Fitting a nanobody to a bacterial metallopeptidase domain

A glutamine on one helix of the target, a bacterial metallopeptidase domain-containing protein, offers a binder both its side chain and its backbone for hydrogen bonding. The binder here is a nanobody. Every structure and binding outcome below comes from computation, with nothing tested by experiment.

The target sequence is: MAPPVDPPAFVNIGGKRIPVVVVDAMPGRLAEYDPEKRKIKILRELLQDKQVFRDTLVHEVIHCALDLAGISFNTSGVLSEKIEEQVVTAVETLAAPAIIRVWRI

The starting nanobody is: DVQLVESGGGLVQPGGSLRLSCAASGDISSIAGMGWYRQAPGKQRELVATIFRNGNTFYADSVKGRFTISRDNAKNTVYLQMNSLRPEDTAVYYCNAIYYRSRYGYRQYWGQGTLVTVSS

The two are predicted to dock like this:
């Protein structure tokens, strides 16, 4: 059995320290970014799988980046909620693996 | 896609036992974890237990020591053994899968639900 992930207390996004809060319950989703409090919430069960935890956290990091850039649907931004989710998912699943590889050069 | 079919719900007396089953079919290679949530009337759906592909398990505090999740890989089925049942365990139990979908990432998929009633 693999040990549970030891989650970071914060992630730095755009020069800001964004808290990562592990929670026991969250209706209908594995994680969320809260733009009002500028924090990421993620389900405790996800600590049991490093890949699921990492990919899910990356998803919320991208939501936070869009919020900080002022284009999230939660701000007076350009994106609708549906389009924002599509953009975040595309960056997460298509671009993030390449970005990680490039960063390790 | 993946389909989830749960069974095993019913009426049981306090202190009794029940075993839920959830069979997965379709693109099961993309399932990272399977488990159970439950929803009592007027309450939010809450996690009960999850078993991940790597064999790790997670249980809600309210069921630890009473419930056991297990997996039969040959049948692509997860089981929830529920012992020492209490009236507060009464709920609709939903099978859940954490499923990786290309270009959509990890998502939760749900079964139809099965009612468990614990009452004298």
């Amino acid at each position: 059995m693999a040990p549970p992930v030891d989650p970071p207390a914060f992630v730095n996004i755009g020069g800001k320290r964004i808290p990562v809060v592990v929670v026991d319950a969250m209706p209908g989703r594995l994680a969320e970014y809260d733009p009002e409090k500028r924090k990421i919430k993620i389900l405790r069960e996800l600590l049991q799988d490093k890949q699921v935890f990492r990919d899910t956290l990356v998803h919320e990091v991208i939501h936070c980046a869009l919020d900080l850039a002022g284009i999230s649907f939660n701000t007076s931004g350009v994106l609708s909620e549906k389009i924002e989710e599509q953009v975040v998912t595309a960056v997460e699943t298509l671009a993030a693996p390449a970005i990680i590889r490039v960063w390790r050069i | 896609d993946v389909q989830l079919v749960e069974s095993g719900g019913g009426l049981v007396q306090p202190g009794g036992s029940l075993r839920l089953s959830c069979a997965a079919s379709g693109d099961i290679s993309s399932i990272a974890g399977m488990g159970w949530y439950r929803q009592a009337p007027g309450k939010q759906r809450e996690l009960v237990a999850t078993i991940f592909r790597n064999g790790n398990t997670f249980y809600a505090d309210s069921v630890k020591g009473r419930f056991t999740i297990s997996r039969d890989n040959a049948k692509n089925t997860v089981y929830l053994q529920m012992n020492s049942l209490r009236p507060e365990d009464t709920a609709v139990y939903y099978c859940n899968a954490i499923y990786y979908r290309s270009r959509y990432g990890y998502r939760q998929y749900w079964g139809q639900g099965t009612l468990v009633t614990v009452s004298s």

Numbering runs sequentially along each chain, without an antibody scheme. The glutamine is target Q48. In the binder's CDR2 loop, N54 and N56 hydrogen-bond to it, while F52 and F58 rest against both it and target E45. In CDR3, Y106 lies on target V52 and D55, R107 pairs with target E85, and I98 and Q108 meet target L30. Each mutant is built from and compared with the current lead, initially this design.

A32H with Y106F ranks lower. The histidine turns a glancing CDR1 contact into packing against target V52, and F106 keeps the tyrosine's partners while adding target Q51. Binder Q44 also reaches target P27. These added contacts do not explain the decline.

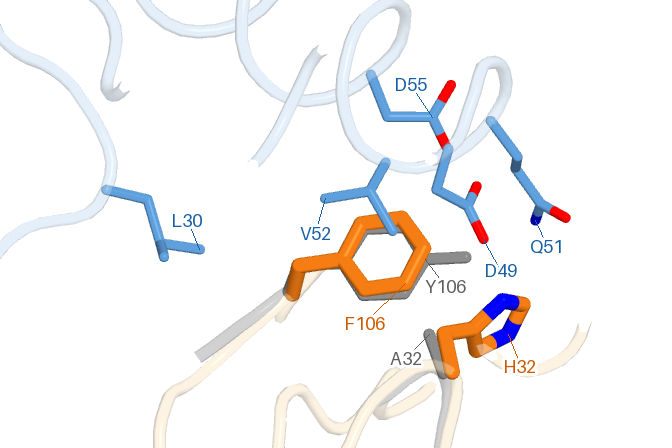
Y106F and A32H near target D49, Q51, V52 and D55, with old side chains gray, new ones orange and target residues blue. These views use one predicted model apiece and draw its polar contacts as dashes; only those that persist from model to model count as bonds in the text.

T50F with F52S gives a large predicted loss. The calculation cannot place this mutant reliably. Serine removes the ring that covers target E45, Q48 and D49, while phenylalanine adds bulk where T50 only grazes E45. Either could unsettle CDR2.

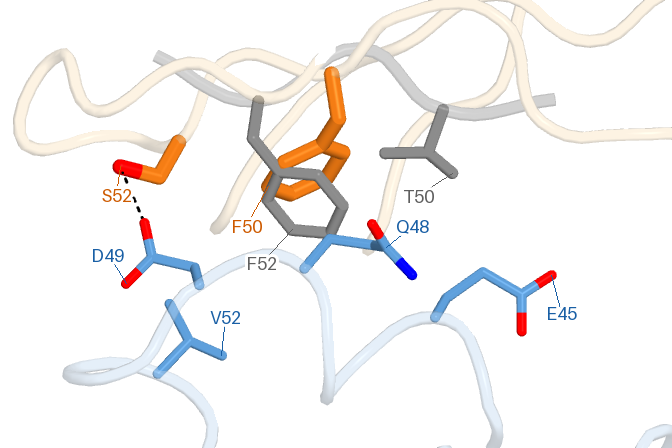
F52S and T50F beside target E45, Q48 and D49.

N56Y with Y106H is strongly disfavored, and no dependable complex emerges. The small amide of N56 bonds to the backbones of target A2 and Q48 and to the Q48 side chain, an arrangement tyrosine is unlikely to copy. Histidine at 106 also offers target V52 a smaller, more polar ring.

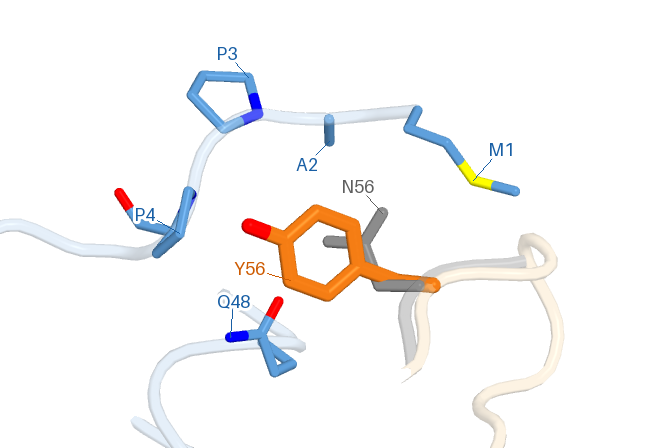
N56Y, overlaid on the earlier pose, near target M1, A2 and Q48.

With T57D and F58I, predicted binding is much weaker, and the binder's position becomes uncertain. T57 only brushes target Q48, whereas F58 spreads across target R44, E45 and Q48. Branched isoleucine may be a poor substitute for that flat face, although the new charge could also matter.

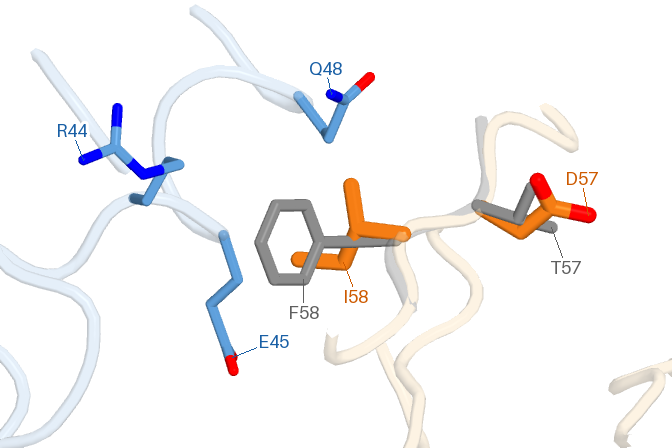
F58I and T57D, superposed on the earlier pose, with target R44, E45 and Q48.

F58E, R103D and Y106F together rank far lower, with no clear binding geometry. Glutamate at 58 trades an aromatic surface for a negative charge near target E45, so repulsion is plausible. The charge reversal at 103, which skims target T89 and T93, and the missing hydroxyl at 106 cannot be judged separately.

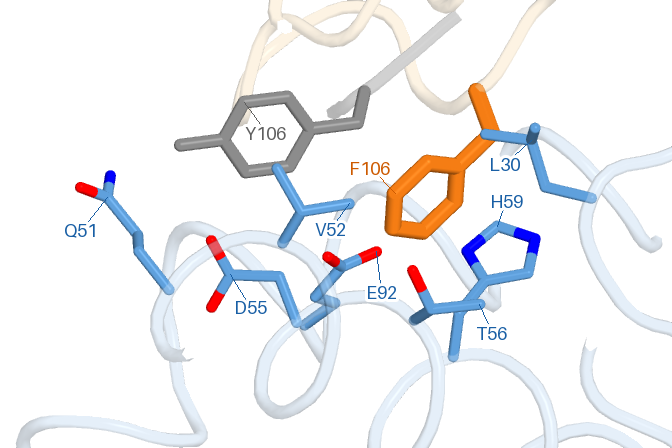
Y106F among target Q51, V52, D55 and T56.

N56R with R107F brings a steep predicted loss and leaves the docking unresolved. The mutant gives up both the amide that bonds to target Q48 and the charge that pairs with target E85. Arginine can donate hydrogen bonds, but is probably too long to reproduce those of N56.

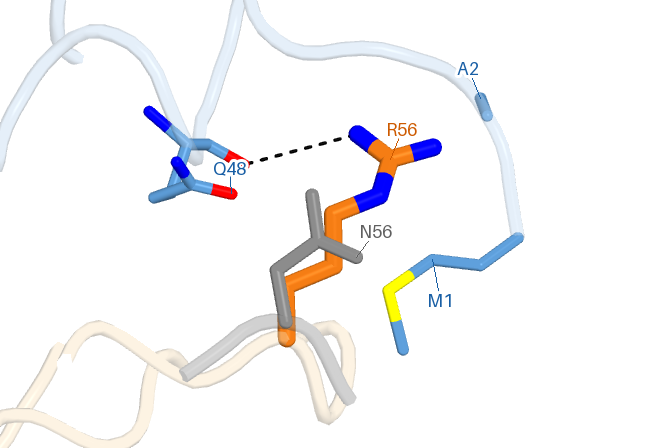
N56R beside target M1, A2 and Q48.

F52W with R107P is disfavored by the calculation. Tryptophan keeps the old ring's contacts and extends to target L46 and V52, so a larger aromatic can fit. Proline, however, forfeits the salt bridge to target E85 and constrains the backbone, which may outweigh the extra packing.

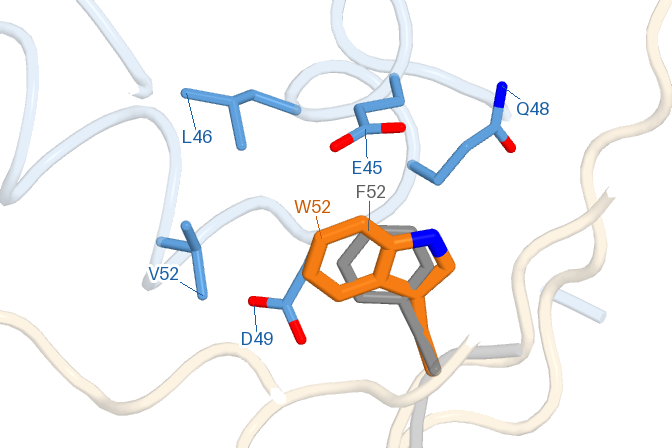
F52W with target E45, L46, Q48, D49 and V52.

For T57Y with Q108L, predicted binding is weaker. Y57 lies against target M1, where threonine had only a faint contact with target Q48. L108 retains target L30 and adds R29. Nothing in these contacts clearly accounts for the loss.

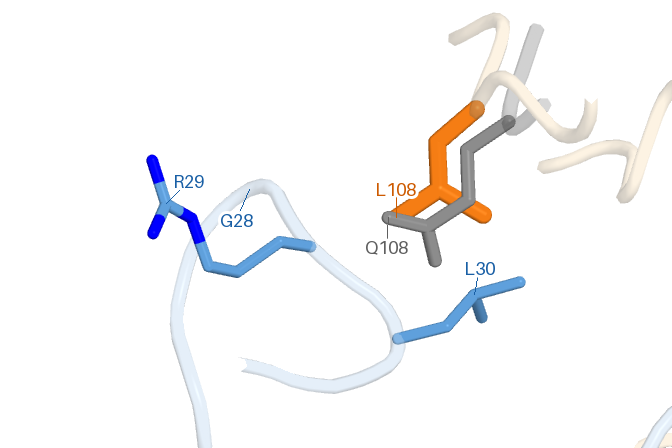
Q108L next to target G28, R29 and L30.

N56M with F58K falls far below the current lead and cannot be positioned with confidence. Methionine lacks the amide that bonds to target A2 and Q48. Lysine might complement target E45, but it sacrifices the ring and would also sit near the positive target R44.

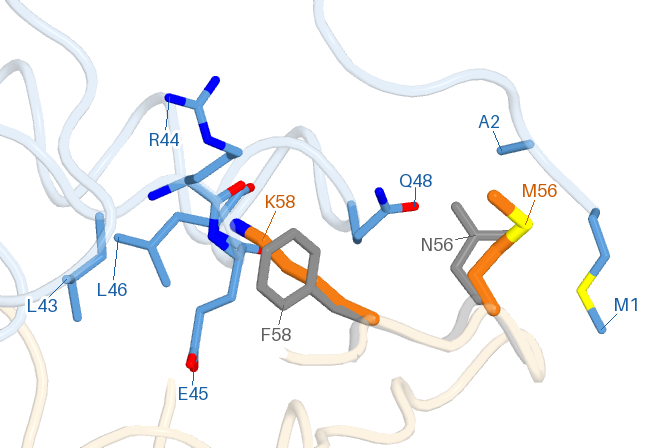
N56M and F58K, placed on the earlier pose, near target A2, R44, E45 and Q48.

The calculation strongly disfavors F52V, N56S and I98V together, finding no reliable arrangement. Each replacement shortens a contacting side chain: F52 and N56 around target Q48, and I98 against target L30. The smaller residues may simply fail to reach.

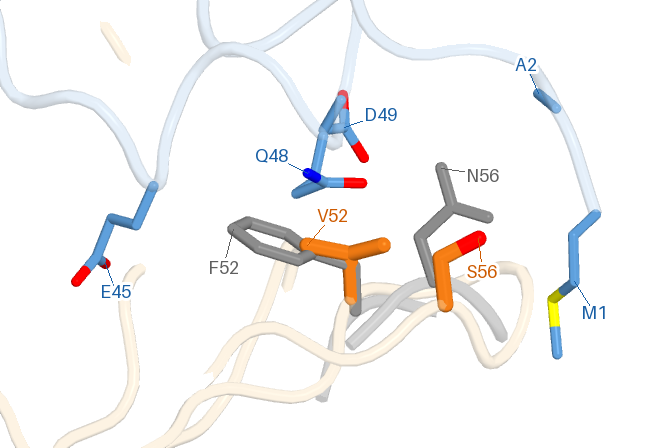
N56S and F52V, laid over the earlier pose, with target A2, E45, Q48 and D49.

Y100K, Y104R and G105P yield a predicted gain, and this mutant becomes the current lead. Where glycine hardly meets target T89, proline sits against both T89 and H59. Its ring supplies nonpolar surface and may stiffen CDR3 in a useful shape, and the unchanged binder R103 now rests on target L94. K100 and R104, like the tyrosines before them, make only light contact, though the lysine approaches the acidic target D55 and E92. No single replacement can take the credit.

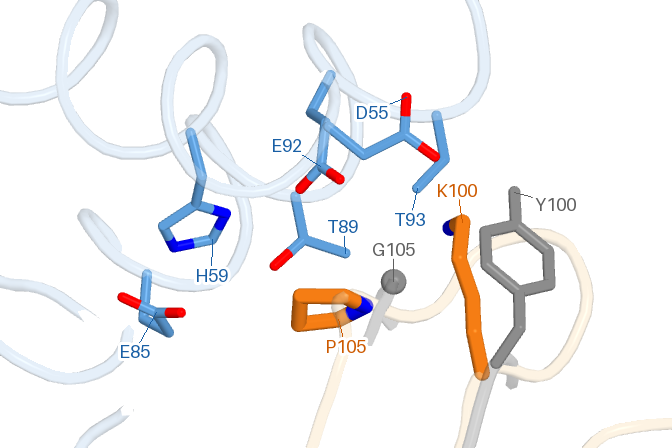
G105P and Y100K near target D55, H59, T89 and E92.

R103N with R104L ranks higher, and both replacements are carried forward. Position 103 still lies against target L94, and 104 still grazes target T89 and T93. Shedding two flexible, positive side chains may suit the loop, but the contacts themselves offer no explanation.

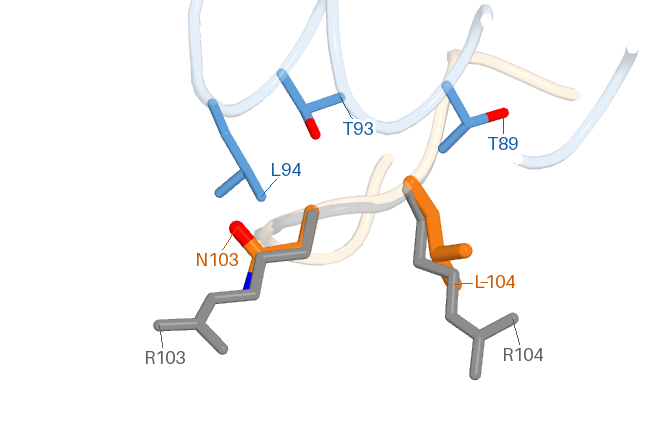
R103N and R104L beside target T89, T93 and L94.

With F58Y, S102P and Y106F, predicted binding is far weaker and the complex is poorly defined. A hydroxyl is added to the ring facing target R44, E45 and Q48, and removed from the ring on target V52 and D55. S102 has no lasting target contact, yet proline there could bend CDR3 out of shape.

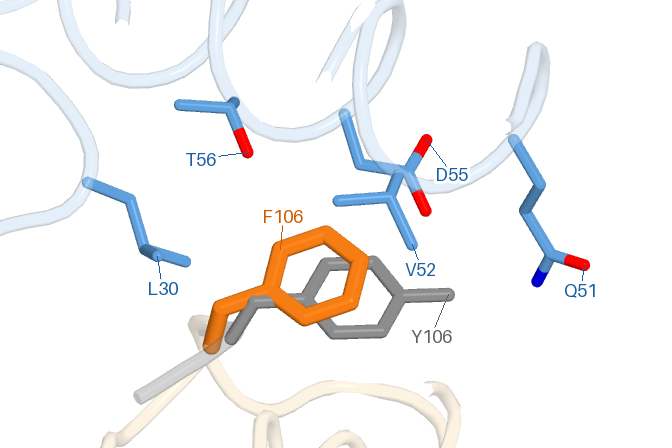
Y106F with target L30, Q51, V52 and D55.

N54T with Y106F produces a large predicted loss, with no trustworthy placement. N54 bonds to the backbone of target Q48, which the shorter, branched threonine may not reach. Y106F allowed a defined complex alongside A32H, so suspicion falls on N54T, though that comparison involves a different CDR3.

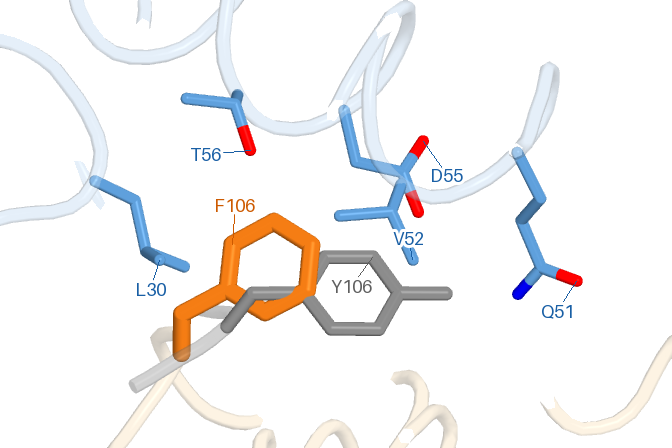
Y106F near target Q51, V52, D55 and T56.

F58W with Y106W ranks much lower, and its binding mode is uncertain. Both positions stay aromatic, so aromatic character alone appears insufficient. The larger rings may crowd the target around E45 and Q48, around V52 and D55, or both.

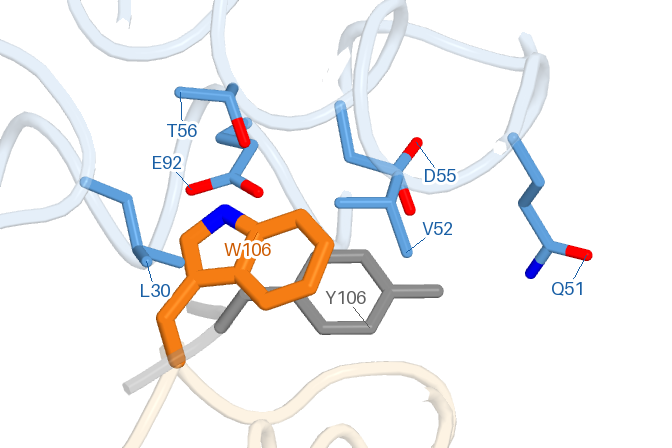
Y106W among target Q51, V52, D55 and E92.

R101D with Q108R is favored by the calculation and becomes the current lead. Position 108 exchanges packing on target L30 for a salt bridge to target E45. Elsewhere, binder K100 forms a salt bridge with target D55, T50 settles against target E45, and I98 moves from target L30 to V52, while binder Y37 loses its hydrogen bond to E45. Better charge pairing is a likely reason for the gain. Neither residue at 101 holds a target contact, but aspartate could help indirectly.

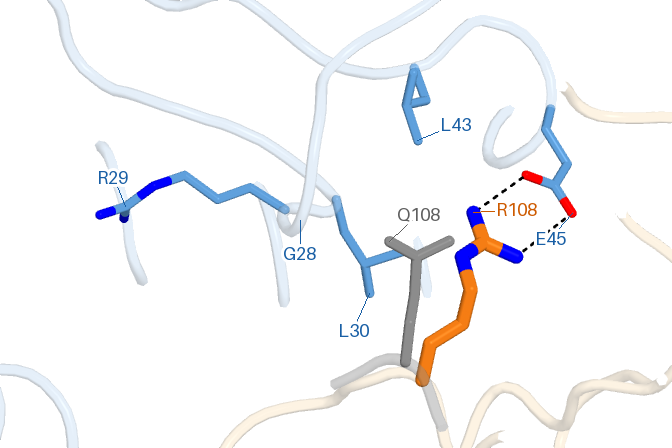
Q108R with target R29, L30, L43 and E45.

T50H, L104I and P105E cause a large predicted loss. Histidine loses the threonine's hydrogen bond and close fit to target E45. E105 gains a hydrogen bond to target H59, but gives up proline's packing on T89 and brings its charge near target E85. Although I104 packs and makes a backbone hydrogen bond with target T89, and binder Y37 regains E45, N56 loses its bond to the Q48 side chain and I98 slips back from target V52 to L30. Repulsion and a disturbed CDR2 probably outweigh the new bonds.

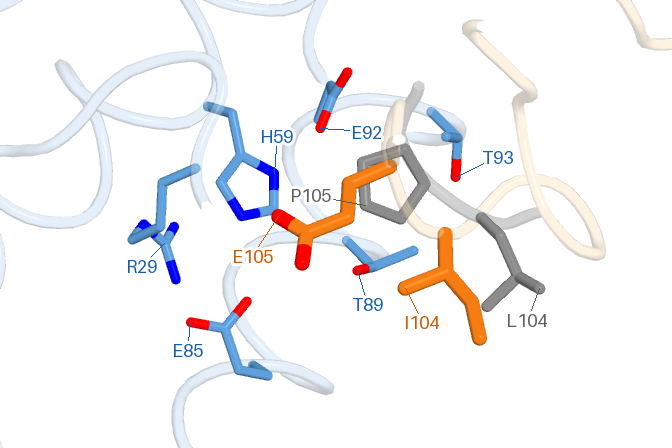
P105E and L104I near target H59, E85, T89 and T93.

The best design overall carries Y100K, R101D, R103N, Y104L, G105P and Q108R relative to the start, all in CDR3. It ranks far above the starting nanobody, and its interface is predicted with confidence.

Its sequence is: DVQLVESGGGLVQPGGSLRLSCAASGDISSIAGMGWYRQAPGKQRELVATIFRNGNTFYADSVKGRFTISRDNAKNTVYLQMNSLRPEDTAVYYCNAIYKDSNLPYRRYWGQGTLVTVSS

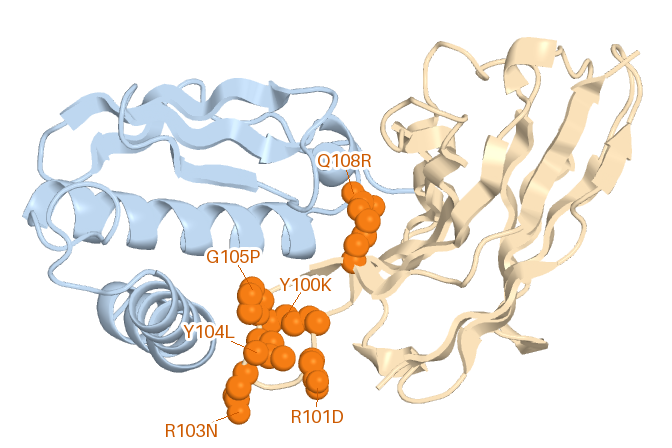
The final complex, with the target pale blue, the binder pale orange and side chains that differ from the start as orange spheres.

The predictions favor a binder that surrounds target Q48 and E45 with small amides at 54 and 56, phenyl rings at 52 and 58, a compact hydrogen-bonding threonine at 50 and framework leucine at 47. In CDR3, they favor positive side chains facing acids, with K100 bridging target D55 and E92 and R108 pairing with target E45. Packing comes from I98 on target V52, P105 on target H59 and T89, and Y106 on target V52 and D55, with the tyrosine also hydrogen-bonding to target Q51.

Because the replacements come in groups, the cautions are inferences: avoid shrinking F52, replacing N54, N56, F58 or Y106 even with close relatives, enlarging T50, or placing an acid near target E85. On this surface, the predictions favor matched shape and charge over added contact alone.